# Shaping a nanobody against a bacterial GNAT acetyltransferase

The starting design is a 116-residue nanobody set against a helix and a strand of its target, a bacterial GNAT family acetyltransferase.

Target: MYRADGDTSTVLGAFDAERLVGTVMVGHDGHRGWVYYLAVDDRMRGTGLGQRMMAAAEDWLRANGVVKVQLMVRSGNDLVLGFYEHLGYEDANVQVRSKWLIQPTN

Starting nanobody: QVQLQESGGGLVQPGGSLRLSCAASGDIRNILAVGWYRQSPGKQRELVATINSHGKTYHVYSVKGRFTISRENAKNAWYLQMNSLKPEDTGVYYCHALSKRVGYSWGQGTQVTVSS

Modelled complex:
Amino acid sequence: MYRADGDTSTVLGAFDAERLVGTVMVGHDGHRGWVYYLAVDDRMRGTGLGQRMMAAAEDWLRANGVVKVQLMVRSGNDLVLGFYEHLGYEDANVQVRSKWLIQPTN
Amino acid sequence: QVQLQESGGGLVQPGGSLRLSCAASGDIRNILAVGWYRQSPGKQRELVATINSHGKTYHVYSVKGRFTISRENAKNAWYLQMNSLKPEDTGVYYCHALSKRVGYSWGQGTQVTVSS
Repeated sequence: MYRADGDTSTVLGAFDAERLVGTVMVGHDGHRGWVYYLAVDDRMRGTGLGQRMMAAAEDWLRANGVVKVQLMVRSGNDLVLGFYEHLGYEDANVQVRSKWLIQPTN
Repeated sequence: QVQLQESGGGLVQPGGSLRLSCAASGDIRNILAVGWYRQSPGKQRELVATINSHGKTYHVYSVKGRFTISRENAKNAWYLQMNSLKPEDTGVYYCHALSKRVGYSWGQGTQVTVSS
């Protein structure tokens, strides 16, 4: 049983001097890891920062006992898919379905 | 920043034991986990074991039961006790702290050589 005896999510940041140039939001649900958000400053393209951010997120997940990580990419974003494929992420061959359990007020 | 210094490597016979140490200084408040990694000749650096800030440990399958990661809170130090060493454990062992501020720093590491 996976317990709430530690953080279930974290945000990792990368800095160039004191300037924040990358963030990754990563978490787990006691079964799988998830990367929820990865952002890299456009000026850092081609430097490998995205790869390093993902490696840090994966290290955090391993340290929390997570053996598999997943993420979602918007339909049609082939460039982002290529990035994750280069890092070893595979198509899980599933579709996401959602339902509001309580109707949003706005 | 966090500074980490590894020590305790050496030459040992198969079946022997070593204890690696990792001392931390600097801004240790943001450490989320500490890991030991190793790089064997001709291979990529690989994770060996981790311990998070709550004391939860993980050991890769190839060392489970033989290696034990631990933390000594009073000294800001982490250890890797390596028992029943095999020649395939030979490599340079690195300590790495995972923090909220993503950085890249690999020191010189400490050499472990297991041979007759």

Numbering runs sequentially along each chain, not by an antibody scheme. All structures here are computed, as is every verdict on whether binding rises, falls or holds.

In the nanobody's CDR3, K100 and V102 form backbone hydrogen bonds with the target strand at G13, while R101 rests against target F15, bonds to the backbone of target A17 and forms a salt bridge with target E18. Along the target helix, nanobody L98 covers A56, D59 and W60. Nanobody L32, Y37, L47, T50 and K56 meet target W60, D59, R62, A63 and N64, respectively.

Each trial changes the incumbent, the best nanobody so far, and is compared with it.

## Trial 1

Problem: What do Y58N in CDR2 and K100R in CDR3 do?

Solution: The variant is expected to be a stronger binder and becomes the incumbent. Y58 only grazes target R62, whereas the smaller N58 hydrogen-bonds to the backbone of target A63. R100 keeps the backbone bond to target G13, though nanobody Y37 and R101 lose their bonds to target D59 and A17. The asparagine is a plausible source of the gain, but neither change is tested alone.

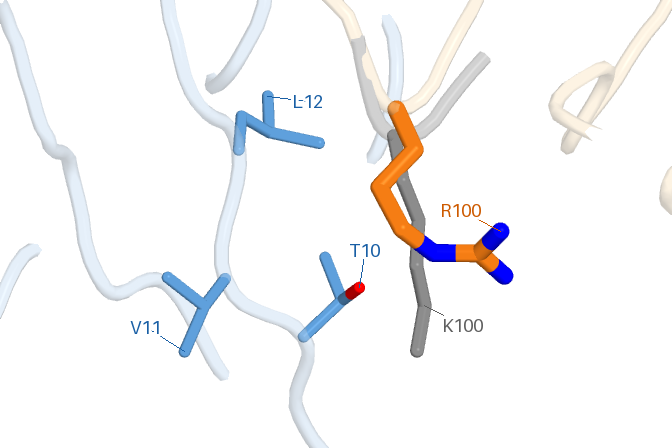
K100R beside target T10, V11 and L12, with the old side chain gray, the new one orange and target residues blue. The close-ups each come from a single predicted structure, whose polar contacts are dashed; the discussion ignores those that don't recur across predictions.

## Trial 2

Problem: How does the design fare with N58W in CDR2 and R101N in CDR3?

Solution: It scores below the incumbent. W58 gives up the bond to target A63 and finds no lasting replacement. N101 still lies against target F15 but carries no positive charge near target E18. Either loss could matter.

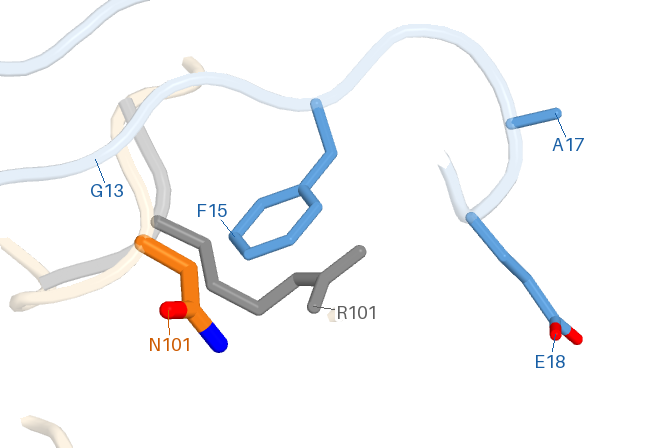
R101N with target G13, F15, A17 and E18.

## Trial 3

Problem: What follows from R100S and V102T, both in CDR3?

Solution: Predicted binding is far weaker. No reliable pose emerges, so the new contacts are unknown. The incumbent's V102 nestles among target L12, G13, A14, M53 and A56, a largely nonpolar pocket that may poorly accommodate threonine's hydroxyl.

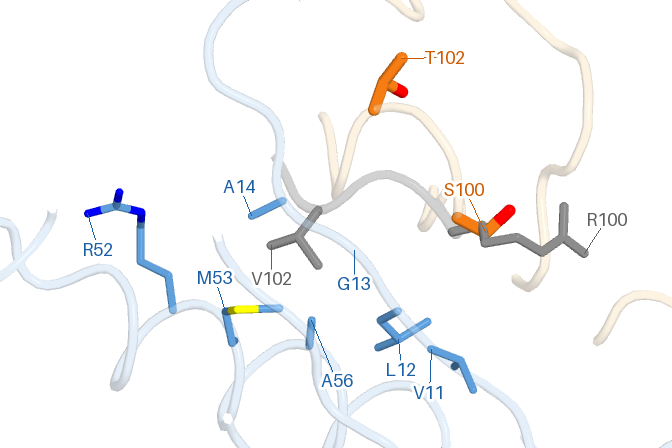
V102T and R100S laid onto the earlier pose, with target V11 to A14, R52, M53 and A56.

## Trial 4

Problem: Do A33D in CDR1 and V102A in CDR3 help or hurt?

Solution: They are expected to hurt, and the nanobody docks differently. A33 merely brushes target A63, while D33 forms a salt bridge with target R52. A102 leaves valine's pocket and backbone bond for target F15 and E18. The smaller side chain may anchor poorly, or the new charge may pull the nanobody elsewhere.

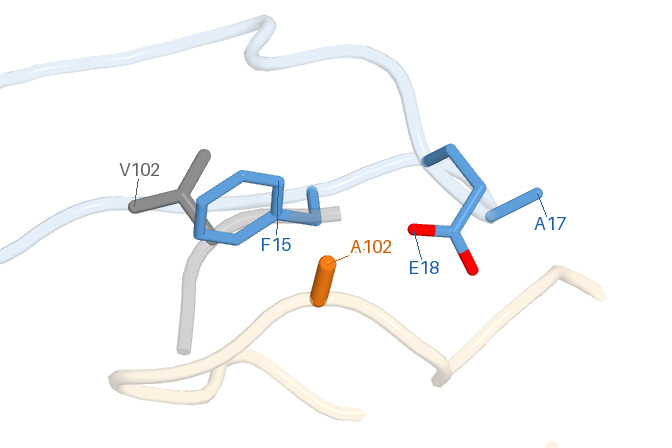
V102A with target F15, A17 and E18, the old binder laid onto the new pose.

## Trial 5

Problem: What happens with H54K and N58Y in CDR2?

Solution: The pair underperforms in silico. K54 exchanges histidine's contact with target G6 for a salt bridge to target D7. The restored Y58 loses the bond to target A63, and nanobody N52 shifts its bond from target N64 to A63. An exposed salt bridge competes with water and may not repay these losses.

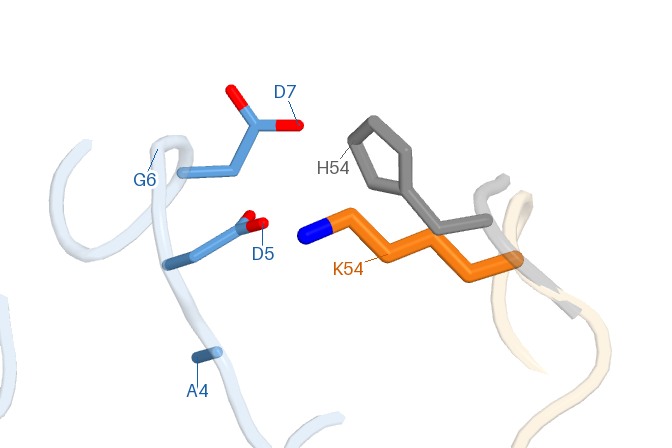
H54K with target A4, D5, G6 and D7.

## Trial 6

Problem: How do T50V and N52T in CDR2 compare with the incumbent?

Solution: The variant is expected to be a weaker binder. V50 touches target A63 just as threonine does. T52 lies against target A63 and N64 but lacks asparagine's hydrogen bond to N64, suggesting that the helix end favors polar partners over simple contact.

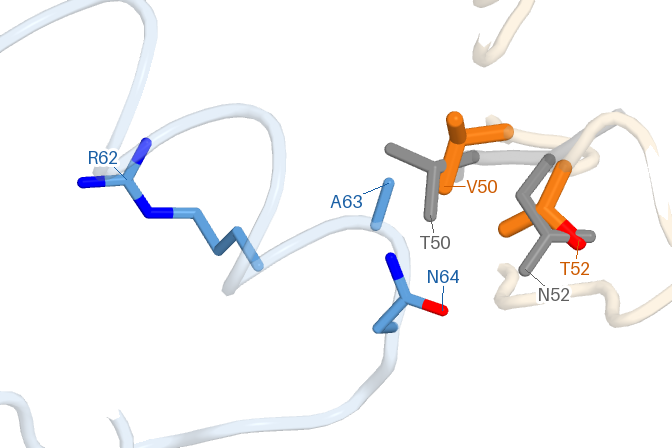
N52T and T50V with target R62, A63 and N64.

## Trial 7

Problem: What is the effect of S53N in CDR2 and Y104S in CDR3?

Solution: Predicted binding is stronger, and both changes carry forward. Neither residue at 53 engages the target consistently. S104 gives up tyrosine's contact with target R52, while nanobody K56 settles against target N64. These contacts do not readily explain the gain.

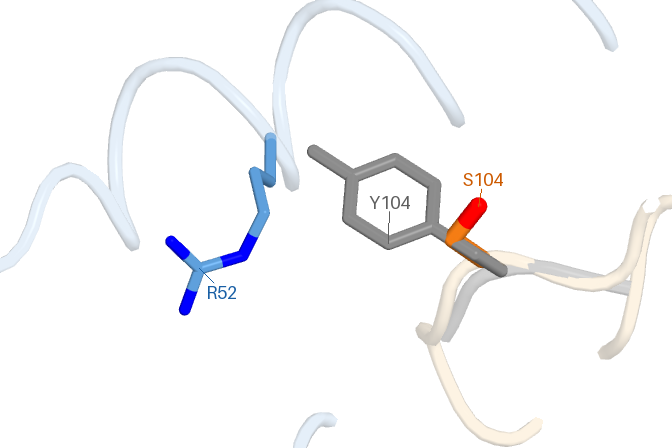
Y104S with target R52.

## Trial 8

Problem: Where do N52S and N58R in CDR2 leave the design?

Solution: It scores below the incumbent. N52, here only loosely near target D5, A63 and N64, becomes a serine with no lasting contact. R58 reaches target G65 but forfeits the backbone bond to target A63. Nanobody K56 gains a bond to the backbone of target N64, apparently too little compensation.

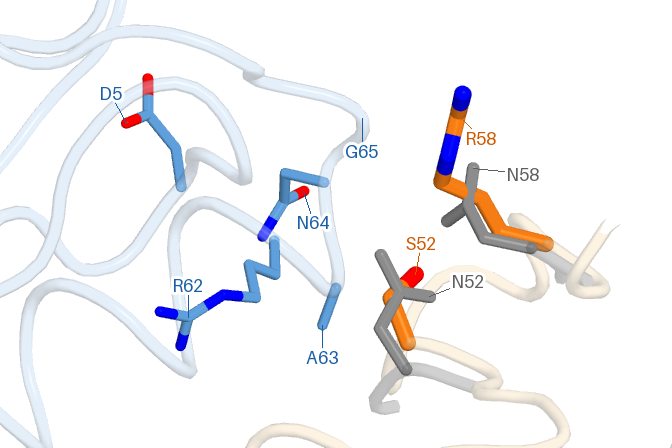
N58R and N52S with target D5 and R62 to G65.

## Trial 9

Problem: What comes of T50S in CDR2 with L98F in CDR3?

Solution: The pair is expected to hurt badly. S50 adds a hydrogen bond to the backbone of target A63. F98 keeps target D59 and W60 but trades A56 for A63, and nanobody K56 loses target N64. The ring may be too bulky against the helix, although its effect cannot be separated from the serine's.

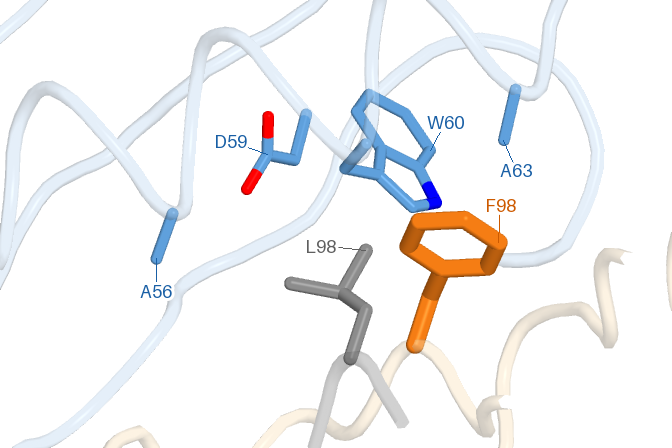
L98F with target A56, D59, W60 and A63.

## Trial 10

Problem: And what of L98I and G103Y in CDR3?

Solution: This variant outperforms in silico and becomes the incumbent. I98 keeps target D59 and W60 while releasing A56. Y103, like glycine, has no stable partner. Elsewhere, nanobody L32 meets target T10, Y37 bonds to target D59 and L47 meets target R62. The pair may seat the whole nanobody better.

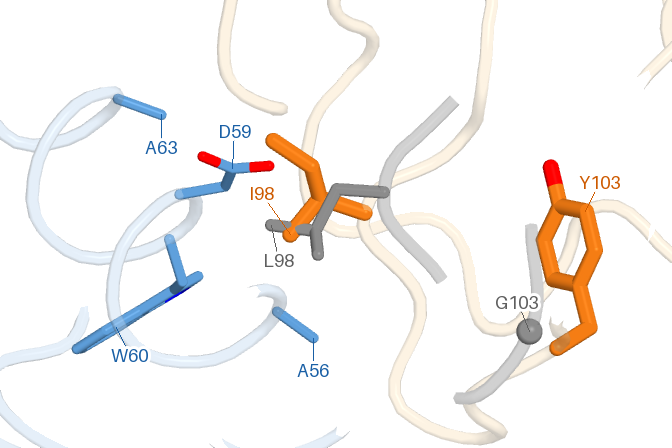
L98I and G103Y with target A56, D59, W60 and A63.

## Trial 11

Problem: How do I98V and R100I in CDR3 affect binding?

Solution: Predicted binding is much weaker. V98 still touches target D59 and W60, and I100 retains the backbone bond to target G13. However, nanobody S104, which hydrogen-bonds to target R52 in the current incumbent, loses that bond. Valine may fill its space less well, and position 100 also loses its charge.

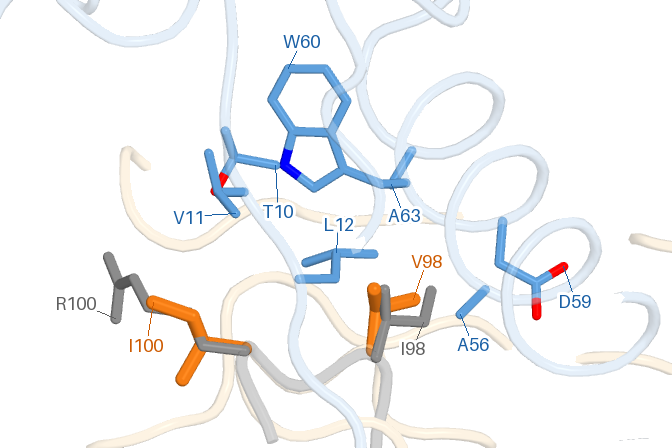
I98V and R100I with target T10 to L12, A56, D59, W60 and A63.

## Trial 12

Problem: What results from S99R and R101P in CDR3?

Solution: The variant scores far below the incumbent, and its placement is uncertain. S99 only skims target L12, but R101 supplies both contact with target F15 and the salt bridge to target E18. Proline cannot form that bridge and may distort the backbone pairing; arginine at 99 might add crowding.

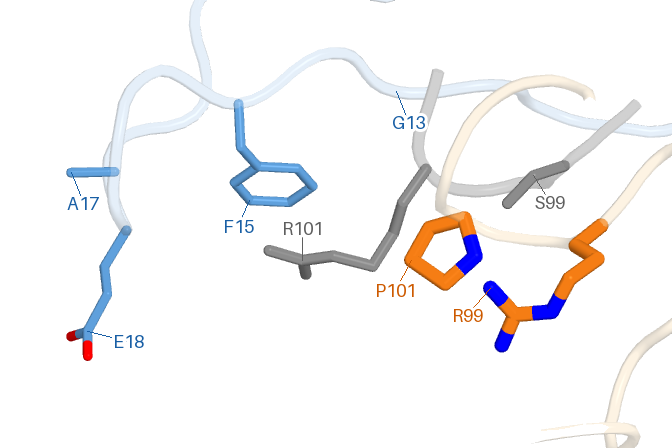
R101P and S99R with target G13, F15, A17 and E18.

## Trial 13

Problem: What do K56D in CDR2 and R101Y in CDR3 bring?

Solution: A weaker binder is expected. D56 loses lysine's contact with target N64 and scarcely reaches A63. Y101 keeps target F15 but not the salt bridge to E18. New bonds from nanobody N52 to target A63 and H54 to target D7 apparently fall short of compensating.

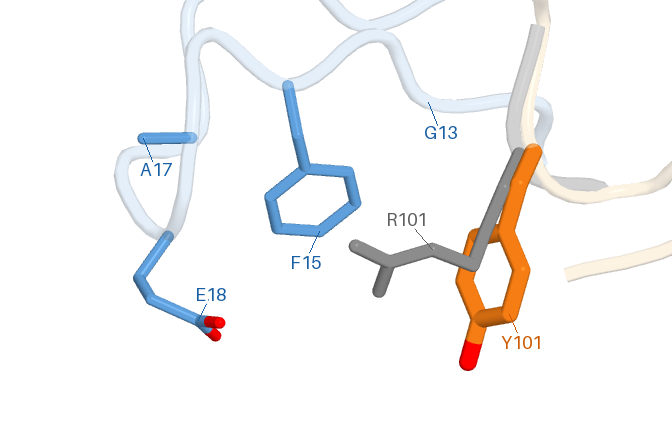
R101Y with target G13, F15, A17 and E18.

## Trial 14

Problem: How does CDR3 respond to S99G and R101T?

Solution: The design underperforms in silico. G99, like serine, only brushes target L12. The short, neutral T101 loses target E18 and hardly reaches F15. Nanobody R100 gains a salt bridge to target D5, but V102 loses target L12 and S104 its bond to target R52, suggesting a looser loop.

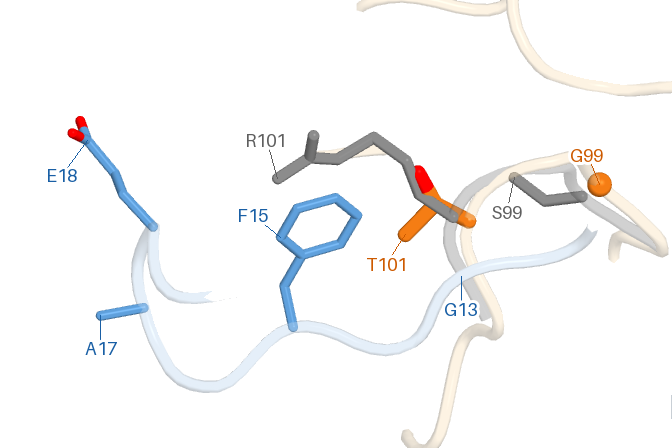
R101T and S99G with target G13, F15, A17 and E18.

## Trial 15

Problem: What if R101T is paired with H54Y in CDR2?

Solution: Predicted binding falls steeply. Y54 extends histidine's contact with target G6 to D7. T101 touches target F15 this time, but the bridge to E18 is again missing, as is the bond from nanobody S104 to target R52. The contacts do not explain why this pairing fares worse than the previous one.

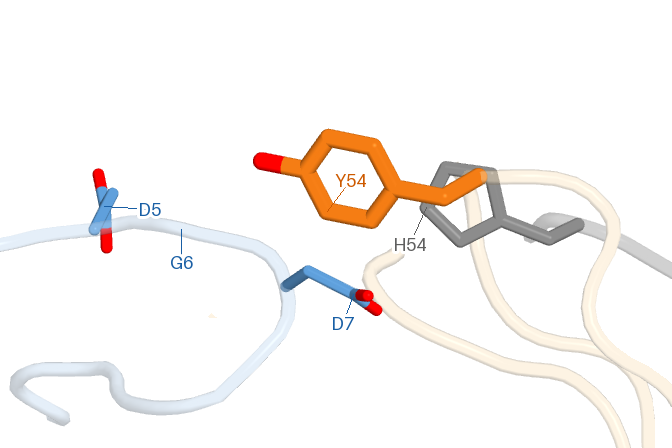
H54Y with target D5, G6 and D7.

## Trial 16

Problem: What is the outcome of R101N and S104A in CDR3?

Solution: They are expected to hurt greatly. N101 loses the bridge to target E18 and only grazes the strand. A104 has no hydroxyl to offer target R52, and nanobody Y37 loses its bond to target D59. New contacts from nanobody Y103 to target A14 and L49 seem a poor substitute for these polar links.

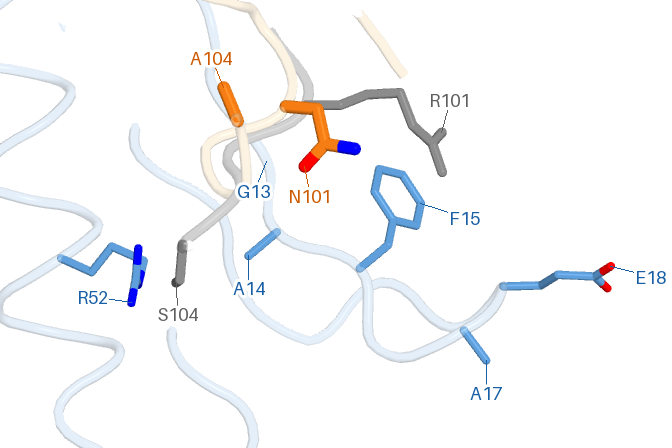
R101N and S104A with target G13 to F15, A17, E18 and R52.

## Trial 17

Problem: How do L32Y in CDR1 and S104G in CDR3 fare?

Solution: The variant is expected to be a far weaker binder. Y32 keeps target T10 and W60, adding a hydrogen bond to T10 and contact with L12. G104 loses target R52, while nanobody N52 and K56 lose target N64 and V102 loses target L12. The larger ring may displace its neighbors, or glycine may loosen CDR3.

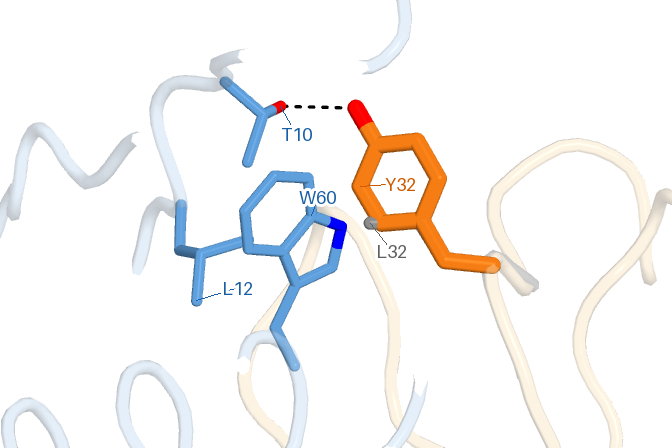
L32Y with target T10, L12 and W60.

## Trial 18

Problem: What happens with H54A in CDR2 and I98V in CDR3?

Solution: The pair scores far below the incumbent. A54 retains only a faint touch on target D5 and G6, while V98 keeps target D59 and W60. Nanobody H96 gains a bond to target D59, but K56 loses its contact with target N64 and S104 its bond to target R52. Both losses also accompany I98V in trial 11, hinting that valine alters the seating.

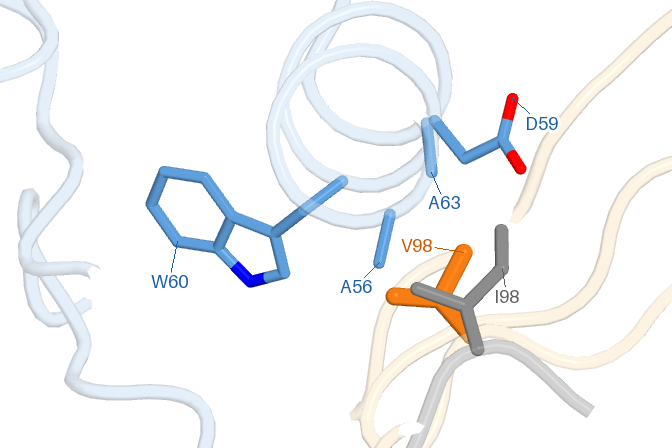
I98V with target A56, D59, W60 and A63.

## What this target wants

The best design comes from trial 10 and carries S53N, Y58N, L98I, K100R, G103Y and Y104S. Its predicted binding is far stronger than the start's, and its interface is modelled with confidence.

Final nanobody: QVQLQESGGGLVQPGGSLRLSCAASGDIRNILAVGWYRQSPGKQRELVATINNHGKTNHVYSVKGRFTISRENAKNAWYLQMNSLKPEDTGVYYCHAISRRVYSSWGQGTQVTVSS

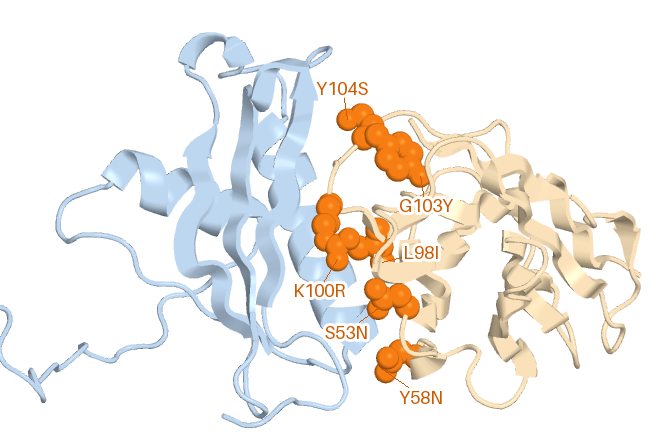
The final complex, with the target pale blue, the binder pale orange and side chains that differ from the start as orange spheres.

Because changes come in pairs, preferences at single positions remain inferences. At the target strand, the predictions favor backbone pairing from nanobody R100 and V102 to G13, with valine filling the nonpolar pocket beside target L12 and A56. Nanobody position 101 suits a long, positive arginine that spans target F15 and E18.

Along the helix, they favor a medium aliphatic side chain at nanobody 98 and leucine at 32, both against target W60, with the hydroxyls of Y37 and S104 bonding to target D59 and R52. At the helix end, they favor nanobody N58 bonding to the backbone of target R62 and A63, and N52 and K56 meeting target N64. Nearby, nanobody T50 rests against target A63 and H54 against target G6.

The predictions argue against bulky residues at nanobody 58, neutral replacements at 101, polar or smaller residues at 102, phenylalanine or valine at 98, and alanine or glycine at 104. They also discourage accepting a new hydrogen bond or salt bridge at the expense of the existing fit.